# Designing an antibody Fv against an aphid nucleoplasmin-like domain-containing protein

The target is a nucleoplasmin-like domain-containing protein from aphids (Aphidinae), possibly just one domain of it. The site is a short, acidic helix and its flanking loops.

Target sequence: MDSLKLTLTTQTGVQFISIGDLTVDRAYPILKMVNKDTQYGRAIICTLEADEGTHLEAYLPKSVQLEDDEIFEFNARTNKNLKLIYKGQWRRAFNITFE

Starting Fv: VH: EVQLVQSGAEVKKPGASVKVSCKASGYTFTRKSIHWVRQAPGQGLEWIGGIYPLVRSTIYRRKFQGRVTMTADTSTSTVYMELSSLRSEDTAVYYCARLSILRFGYWGQGTLVTVSS VL: DVQVTQSPSSLSASVGDRVTITCRSSQSVYESDGKSYLSWYLHKPGKAPQLLIYEASSRASGVPDRFSGSGSGTDFTLTISSLQPEDFATYYCMQFNKDNFTFGQGTKVEIK

In silico complex, binder last:
């Protein structure tokens, strides 16, 4: 699949991309989170702010877990003041931090 | 089950500071924010601010910005509220309360802070 | 800043009366998924506040059926269908908007 196909898919609905496609060491404001039940357990989908007016959606690592009410309260805040930082791949895992 | 137990009453002079504690039990401390609400004599309830213990982020009502500091100690499941530059108008009962889905279902017993010369 | 005004500020009523308290906010309360996030609290002297109603109309656990809430947007109502002696208290609504919680000024209900 080429980048045009991914771009068009993102514009027509929810499109999940890998954390590994984020710019290393760039702080992405987190705009929204959603808990999702998957066949491999619960995971969080976050919506990130990239360039002005552009949103990215990504699954967080399964080791990051939040309760539904924690997600709700985060989404209800106007000033969320939380950013995701991708630190690069280490072994088989995407290394992330939050600030 | 869920309990919030606050420190005892305090008497302070104007200009001093007070630090009130709120020890939580019966739930996962880092999963819920703790907020502070006060009631001065003859007055209604007034929200002061809150702390989210997992990331230790805080939010304060503008009126208290610069005078209030909230901290959390995850090892003891305790939040603290410190109010500085006390005035007689700060005489009140101070409550901690646990937030869940934009409501306060659990409250501490209250701590009377008296500010008098 | 958001202002929240309750009406009346106080009232006297007899056991068995229907009591209605209104809450008006200067800005819409937070809404999500068709729910208005306004809550009602009961406060008695010497005790901590107690949650009665959340999400405008849902009763908290253990709250008697005589308590009901309604409303949306900026206007909300708490109704006590048949006042009981233990309902002597001050009642507060609370709303959330723009990261801030705001209580109404309170309504004192006195039993005649």
């Amino acid at each position: 699949m080429d980048s045009l196909k991914l771009t068009l898919t993102t514009q027509t609905g929810v499109q999940f991309i890998s954390i590994g496609d984020l710019t290393v060491d760039r702080a992405y404001p987190i705009l929204k989170m959603v808990n999702k039940d998957t066949q491999y357990g619960r995971a969080i989908i976050c919506t990130l702010e990239a360039d002005e007016g552009t949103h990215l959606e990504a699954y967080l690592p399964k080791s990051v877990q939040l309760e539904d009410d924690e997600i709700f309260e985060f989404n209800a805040r106007t000033n969320k003041n939380l950013k995701l930082i991708y630190k690069g791949q280490w072994r088989r895992a995407f290394n992330i931090t939050f600030e | 089950e869920v309990q919030l137990v606050q420190s005892g009453a305090e008497v302070k002079k104007p200009g001093a500071s007070v630090k009130v504690s709120c020890k939580a039990s019966g739930y996962t401390f880092t999963r819920k924010s703790i907020h502070w609400v006060r009631q001065a004599p003859g007055q209604g309830l007034e929200w002061i601010g809150g702390i989210y213990p997992l990331v230790r982020s805080t939010i304060y009502r503008r009126k208290f910005q610069g005078r209030v500091t909230m901290t959390a100690d995850t090892s003891t499941s305790t939040v603290y509220m410190e109010l500085s530059s006390l005035r007689s108008e700060d005489t009140a009962v101070y409550y901690c309360a646990r937030l869940s889905i934009l409501r306060f279902g659990y409250w501490g017993q209250g701590t009377l802070v008296t500010v008098s010369s | 800043d958001v202002q929240v005004t309750q009406s009346p500020s106080s009232l006297s009523a007899s056991v068995g009366d229907r009591v209605t308290i209104t809450c008006r906010s200067s800005q819409s309360v937070y809404e999500s998924d068709g729910k208005s996030y306004l809550s009602w609290y009961l406060h008695k002297p010497g005790k901590a506040p107690q949650l009665l109603i959340y999400e405008a109309s849902s009763r908290a656990s253990g709250v008697p059926d005589r308590f009901s809430g309604s409303g949306s947007g900026t206007d909300f109502t708490l109704t006590i269908s048949s006042l009981q002696p233990e309902d002597f208290a001050t009642y507060y609504c609370m709303q959330f908007n723009k990261d801030n919680f705001t209580f109404g000024q309170g309504t004192k209900v006195e039993i005649k």

All structures and binding changes here are computed predictions, not laboratory measurements. Numbering runs sequentially along each chain. Binder residues are labelled VH or VL, and unlabelled residues belong to the target.

The helix spans Asp68 to Ala76. At the start, VH Arg31 and VH Lys32 form salt bridges with Glu70 and Asp69 respectively, nonpolar and aromatic side chains gather around Phe72 and Ala76, and VL Asp99 meets the following loop. Each trial mutates the template, meaning the best design so far.

## 1. VH Leu99His and VL Tyr30His

VH Leu99His with VL Tyr30His is predicted to weaken binding. In the template, VH Leu99 in CDR-H3 rests against Glu73, and VL Tyr30 in CDR-L1 covers Phe72 and Ala76. Histidine may be too polar for this packing, but the variant cannot be placed reliably, so its contacts are unknown.

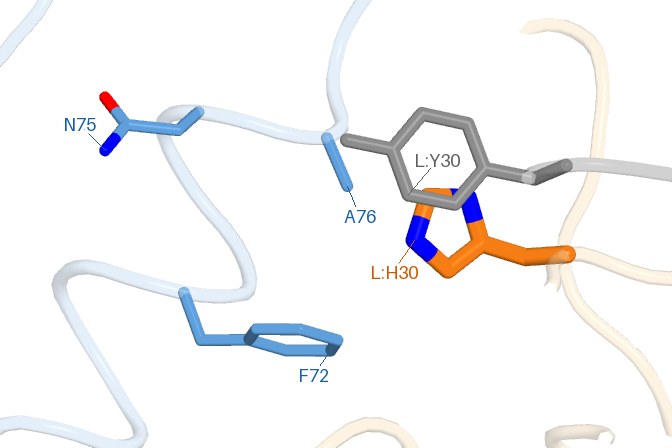
VL Tyr30His near Phe72, Asn75 and Ala76, with the old side chain gray, the new one orange and target residues blue. These views use one predicted model apiece and draw its polar contacts as dashes; the description keeps to bonds found in a majority of the models.

## 2. VH Leu102Ile and VL Asp99Glu

The pair VH Leu102Ile and VL Asp99Glu scores far below the template. VH Leu102 in CDR-H3 originally touches Phe72, while VL Asp99 in CDR-L3 hydrogen-bonds to the backbone of Thr78 and Asn79. No dependable pose emerges for the variant. Both mutations preserve chemical class, which suggests that branching or length matters.

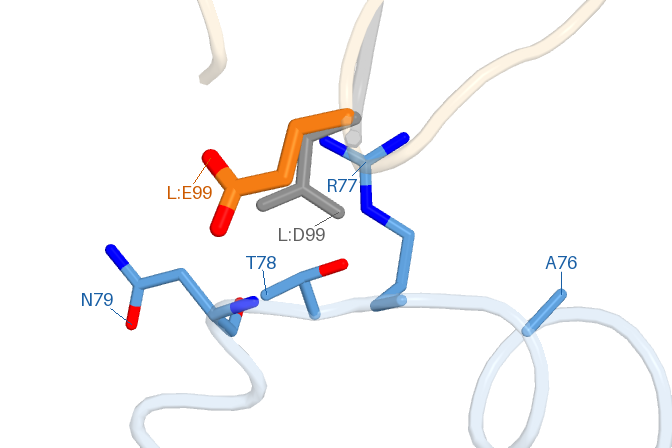
VL Asp99Glu beside Arg77, Thr78 and Asn79, with the variant overlaid on the template's pose.

## 3. VH Phe29Ser and VH Leu99Val

Combining VH Phe29Ser with VH Leu99Val is predicted to strengthen binding, and both enter the template. VH position 29, in CDR-H1, has no stable target contact before or after, and the shorter VH Val99 only grazes Glu73.

Elsewhere, VH Lys32 gains a salt bridge with Glu67, VH Ser33 a hydrogen bond to Glu73, and VH Leu54 contact with Leu66, while VL Asp99 stops packing against Asn79. Smaller side chains may let the loops settle differently, though neither mutation can be credited alone.

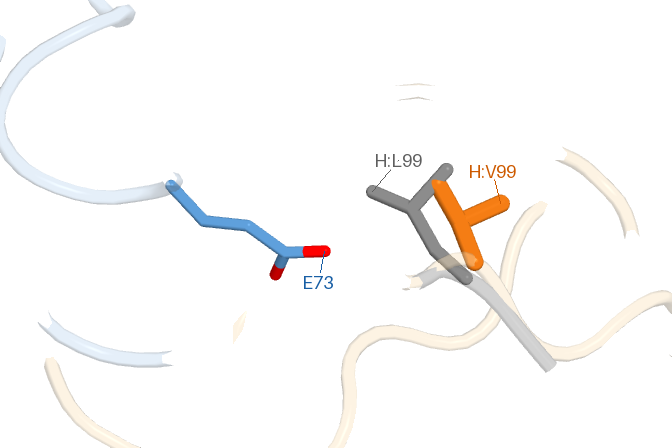
VH Leu99Val next to Glu73.

## 4. VH Ile101Arg

VH Ile101Arg scores above the template and is carried forward. Like isoleucine, arginine at this CDR-H3 position lies against Asp69 and Phe72, but it adds a salt bridge to Asp69, which VH Lys32 gives up. Arginine probably suits this mixed surface because its hydrocarbon stem can pack while its charged tip pairs with the acid.

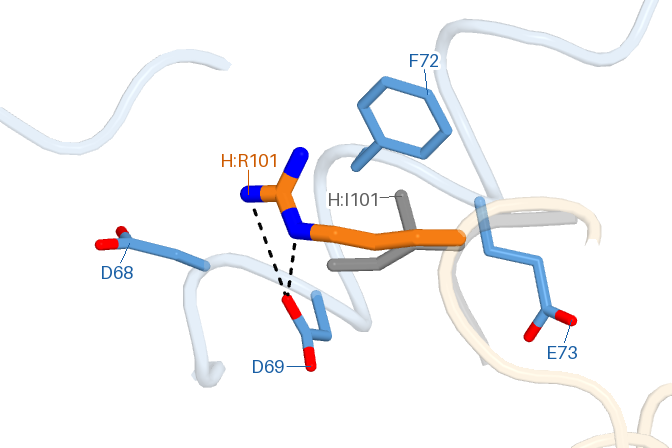
VH Ile101Arg among Asp68, Asp69, Phe72 and Glu73.

## 5. VH Arg101Ala and VL Phe96Tyr

Predicted binding weakens with VH Arg101Ala and VL Phe96Tyr. VH Ala101 still touches Phe72 but loses Asp69, which pairs with VH Lys32 again. In CDR-L3, VL Tyr96 keeps the contact with Ala76 and adds a hydrogen bond to its backbone. Given trial 4, losing arginine is the likelier cause, although the tyrosine's own effect is unknown.

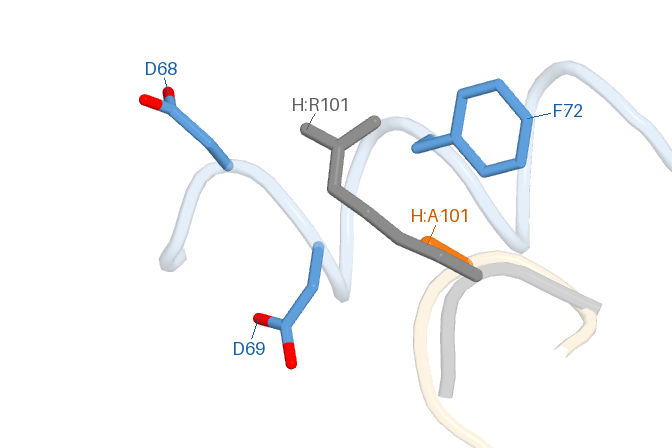
VH Arg101Ala near Asp68, Asp69 and Phe72.

## 6. VH Arg31Lys and VL Tyr37Trp

With VH Arg31Lys and VL Tyr37Trp, the design scores far below the template. In CDR-H1, lysine stays against Glu70 but lacks arginine's salt bridge to it and hydrogen bond to the Gln65 backbone. VL Trp37 in CDR-L1 touches Phe72 as tyrosine does. Arginine's broad guanidinium group may bridge partners that lysine cannot, or the larger ring may fit poorly.

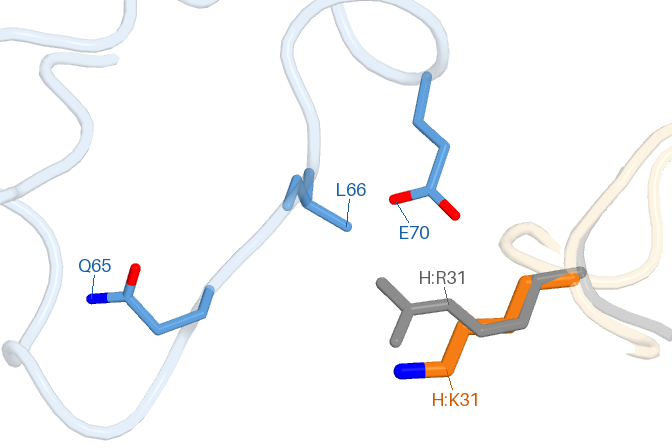
VH Arg31Lys beside Gln65, Leu66 and Glu70.

## 7. VH Arg101Glu and VH Leu102Gln

VH Arg101Glu plus VH Leu102Gln is predicted to weaken binding greatly. Both new residues touch Phe72 and hydrogen-bond through their backbones to Glu73. However, VH Glu101 puts a like charge beside Asp69 in place of a salt bridge, and VH Gln102 loses leucine's contact with Ala76. Repulsion and poorer nonpolar packing are both plausible costs.

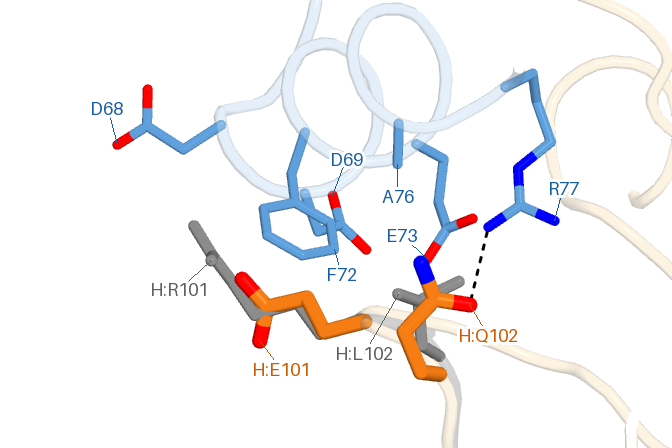
VH Arg101Glu and VH Leu102Gln facing Asp69, Phe72, Glu73 and Ala76.

## 8. VH Ser57Ala

VH Ser57Ala scores about level with the template and is not kept. This CDR-H2 position trades a hydrogen bond to Arg77 for packing against Asn81. New hydrogen bonds also link the VH Val55 backbone to Asn81 and VL Asp99 to Thr78. The gains and the loss appear to cancel.

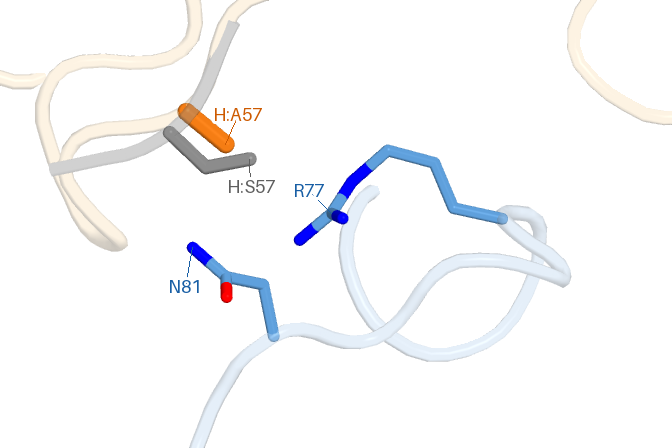
VH Ser57Ala with Arg77 and Asn81.

## 9. VL Lys98Asp

VL Lys98Asp leaves predicted binding essentially unchanged, so the template stands. Lysine at this CDR-L3 position only brushes Thr78, whereas aspartate hydrogen-bonds to it. A bond at the interface rim may be worth little because water offers similar partners.

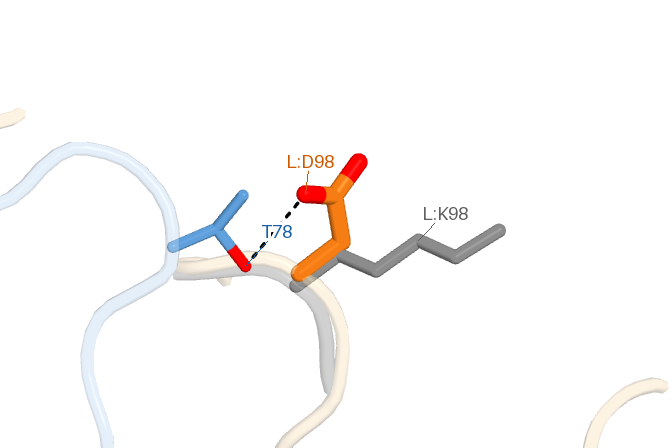
VL Lys98Asp next to Thr78.

## 10. VH Leu54Lys and VL Asp99Leu

Together, VH Leu54Lys and VL Asp99Leu score far below the template. The first puts a charge where CDR-H2 meets the nonpolar Leu66. The second removes the carboxylate suited to the backbone of Thr78 and Asn79. Either could be costly, but the variant's pose is too uncertain to interpret.

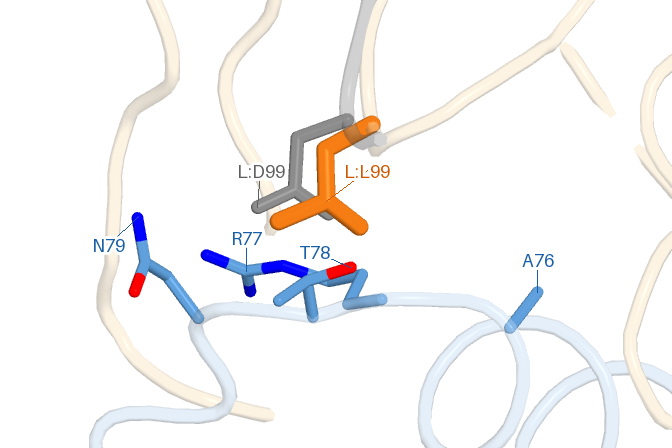
VL Asp99Leu near Arg77, Thr78 and Asn79, with the variant superimposed on the template's pose.

## 11. VH Lys32Tyr and VH Leu102Met

VH Lys32Tyr and VH Leu102Met are predicted to weaken binding sharply. In this comparison VH Lys32 only skims Asp69 and Glu70, and tyrosine skims just Glu70. Methionine keeps leucine's contact with Phe72 but loses Ala76. A flexible chain may cover that patch less well, though such modest contact changes do not fully explain the drop.

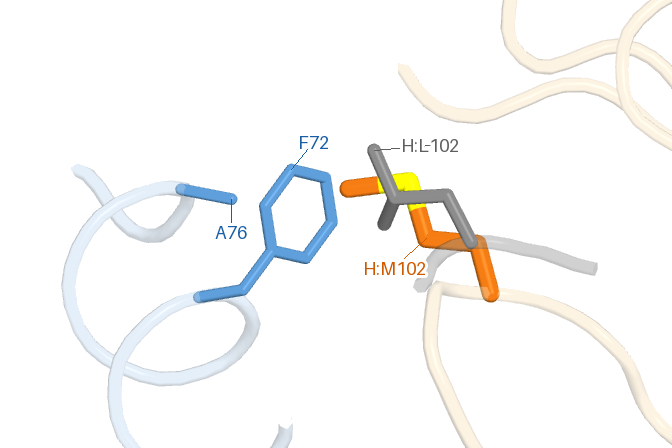
VH Leu102Met beside Phe72 and Ala76.

## 12. VH Arg31Asn and VH Ser57Tyr

The variant carrying VH Arg31Asn and VH Ser57Tyr scores below the template. Asparagine hydrogen-bonds to Glu70, but the salt bridge and the bond to the Gln65 backbone disappear. Tyrosine replaces serine's bond to Arg77 with packing against Arg77 and Asn81 and a bond to the Asn79 backbone. These additions may not make up for the missing arginine.

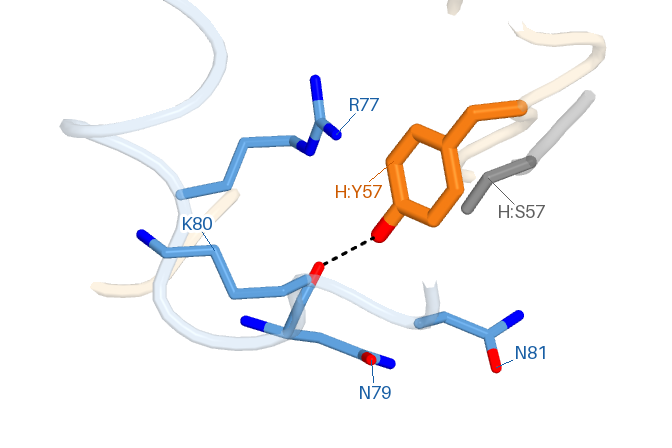
VH Ser57Tyr among Arg77, Asn79, Lys80 and Asn81.

## 13. VH Leu54Lys and VL Tyr30Phe

Pairing VH Leu54Lys with VL Tyr30Phe greatly weakens predicted binding. Lysine abandons leucine's contact with Leu66 and hardly reaches Glu70. Nearby, VH Val55 loses Leu82, and VH Ser33 loses its bond to Glu73. VL Phe30 touches both Phe72 and Ala76, where the template's tyrosine now touches only Ala76. Disrupted CDR-H2 packing is a reasonable explanation, but the missing hydroxyl could also matter.

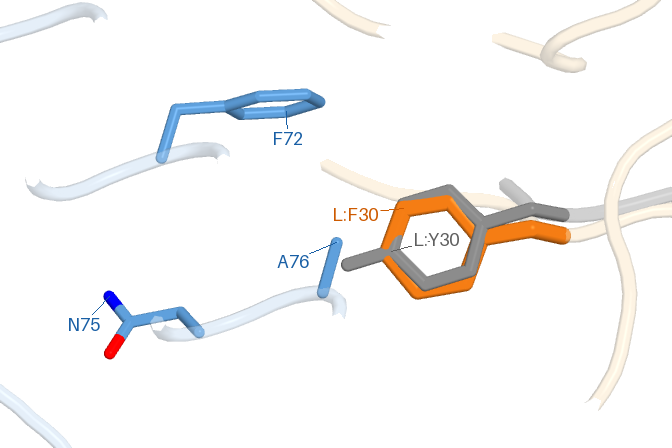
VL Tyr30Phe near Phe72, Asn75 and Ala76.

## 14. VH Ser57Ala and VH Ile59Glu

VH Ser57Ala with VH Ile59Glu scores above the template, and both are adopted. Alanine again exchanges the Arg77 hydrogen bond for contact with Asn81. Also in CDR-H2, VH Glu59 forms a salt bridge with Arg77, where isoleucine has only glancing contact with Arg77 and Asn79.

Because the alanine alone is neutral in trial 8, the gain probably comes from glutamate complementing this basic residue. Whether it needs the alanine beside it is untested.

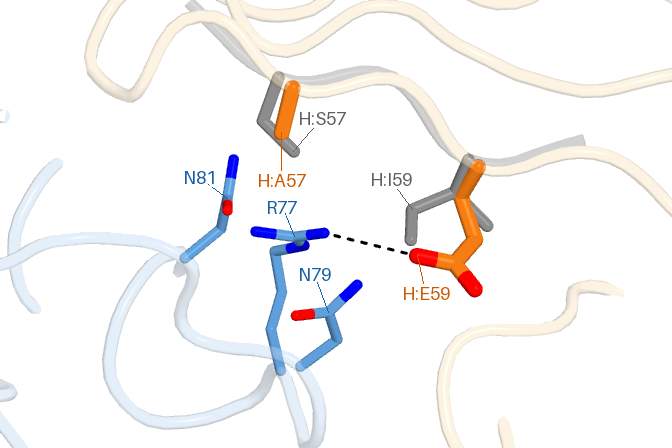
VH Ser57Ala and VH Ile59Glu with Arg77, Asn79 and Asn81.

## 15. VL Tyr30Phe and VL Asp99Arg

VL Tyr30Phe and VL Asp99Arg are predicted to weaken binding severely. The Fv adopts a different pose, in which VL Phe30 meets Phe72 instead of Ala76. VL Arg99 leaves the Arg77 to Asn79 loop for the helix and pairs with Glu73. The new salt bridge apparently cannot replace the hold on the loop backbone.

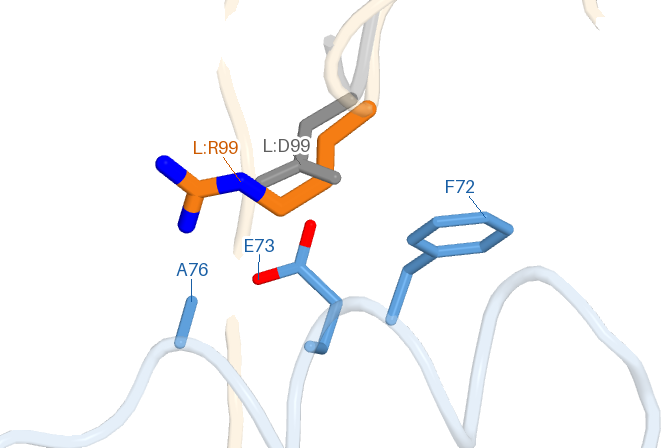
VL Asp99Arg near Phe72, Glu73 and Ala76, with the old binder overlaid on the new pose.

## 16. VH Tyr52Trp and VL Asp99Trp

Introducing VH Tyr52Trp and VL Asp99Trp gives a design that scores far below the template. Beforehand, VH Tyr52 in CDR-H2 lies against Glu73 and Arg77, and VL Asp99 bonds to the loop backbone. Tryptophan may be too bulky at either position, but there is no trustworthy pose to check this against.

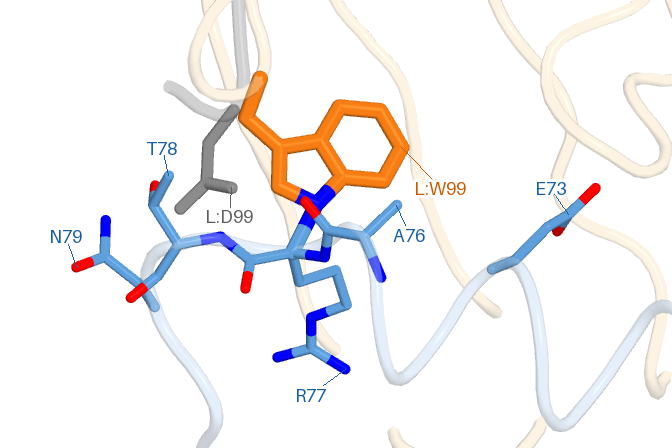
VL Asp99Trp with Glu73 and Ala76 to Asn79.

## 17. VL Asp99Glu

On its own, VL Asp99Glu is predicted to weaken binding greatly. Glutamate loses the packing against Arg77 and the backbone hydrogen bonds to Thr78 and Asn79, which it now scarcely contacts. VH Ala57 also loses Asn81. Since charge is unchanged, the extra methylene probably misplaces the carboxylate. Loss of this fit could contribute to every other result involving VL Asp99 mutations.

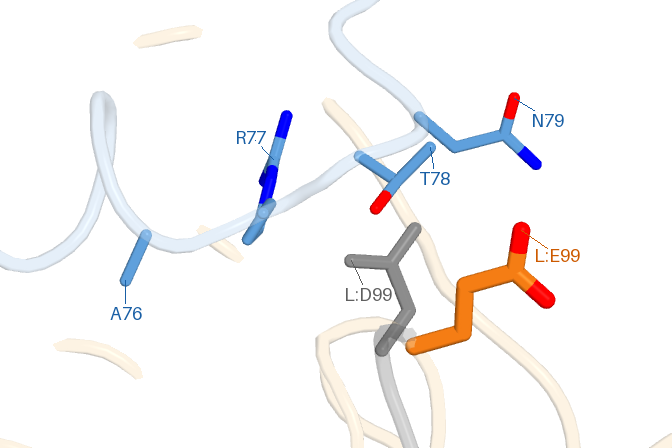
VL Asp99Glu beside Ala76, Arg77, Thr78 and Asn79.

## 18. VH Leu102Phe

VH Leu102Phe scores far below the template. The ring keeps leucine's contacts with Phe72 and Ala76 and adds Glu73. Meanwhile, VH Ser33 and VH Tyr52 lose Glu73, and VH Val55 loses Phe74. The larger side chain seems to gain local contact at the expense of the surrounding fit.

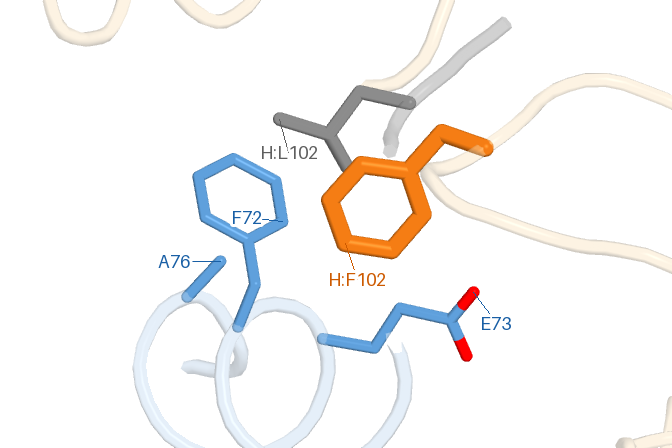
VH Leu102Phe against Phe72, Glu73 and Ala76.

## The best design

The design from trial 14 is the best overall and scores far above the start, with a moderately confident predicted interface. It carries VH Phe29Ser, VH Ser57Ala, VH Ile59Glu, VH Leu99Val and VH Ile101Arg, with VL unchanged.

Final Fv: VH: EVQLVQSGAEVKKPGASVKVSCKASGYTSTRKSIHWVRQAPGQGLEWIGGIYPLVRATEYRRKFQGRVTMTADTSTSTVYMELSSLRSEDTAVYYCARVSRLRFGYWGQGTLVTVSS VL: DVQVTQSPSSLSASVGDRVTITCRSSQSVYESDGKSYLSWYLHKPGKAPQLLIYEASSRASGVPDRFSGSGSGTDFTLTISSLQPEDFATYYCMQFNKDNFTFGQGTKVEIK

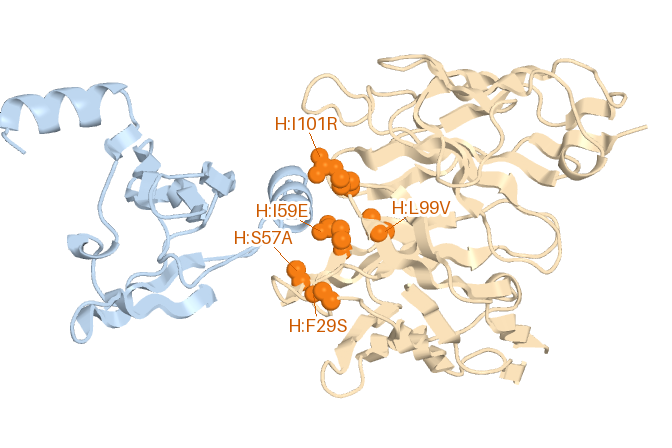
The final complex, with the target pale blue, the binder pale orange and side chains that differ from the start as orange spheres.

## What this target wants from a binder

The predictions favor charges matched locally: VH Arg101 against Asp69, VH Arg31 against Glu70, and VH Glu59 against Arg77. They also favor a short carboxylate, VL Asp99, at the backbone of Thr78 and Asn79.

Over Phe72 and Ala76, the preferred arrangement is VH Leu102 alongside the aromatic VL Tyr30, VL Tyr37 and VL Phe96. Nonpolar VH Leu54 and VH Val55 cover Leu66, Phe74 and Leu82, while VH Ser33 and VH Tyr52 meet Glu73. The smaller VH Ser29 and VH Val99 are favored as a pair.

Single mutations argue most directly against lengthening VL Asp99 or placing phenylalanine at VH 102. Paired mutations also caution against removing arginine from VH 31 or VH 101, or putting lysine at VH 54. In these models, neither a conservative substitution nor an added contact guarantees that the rest of the interface holds.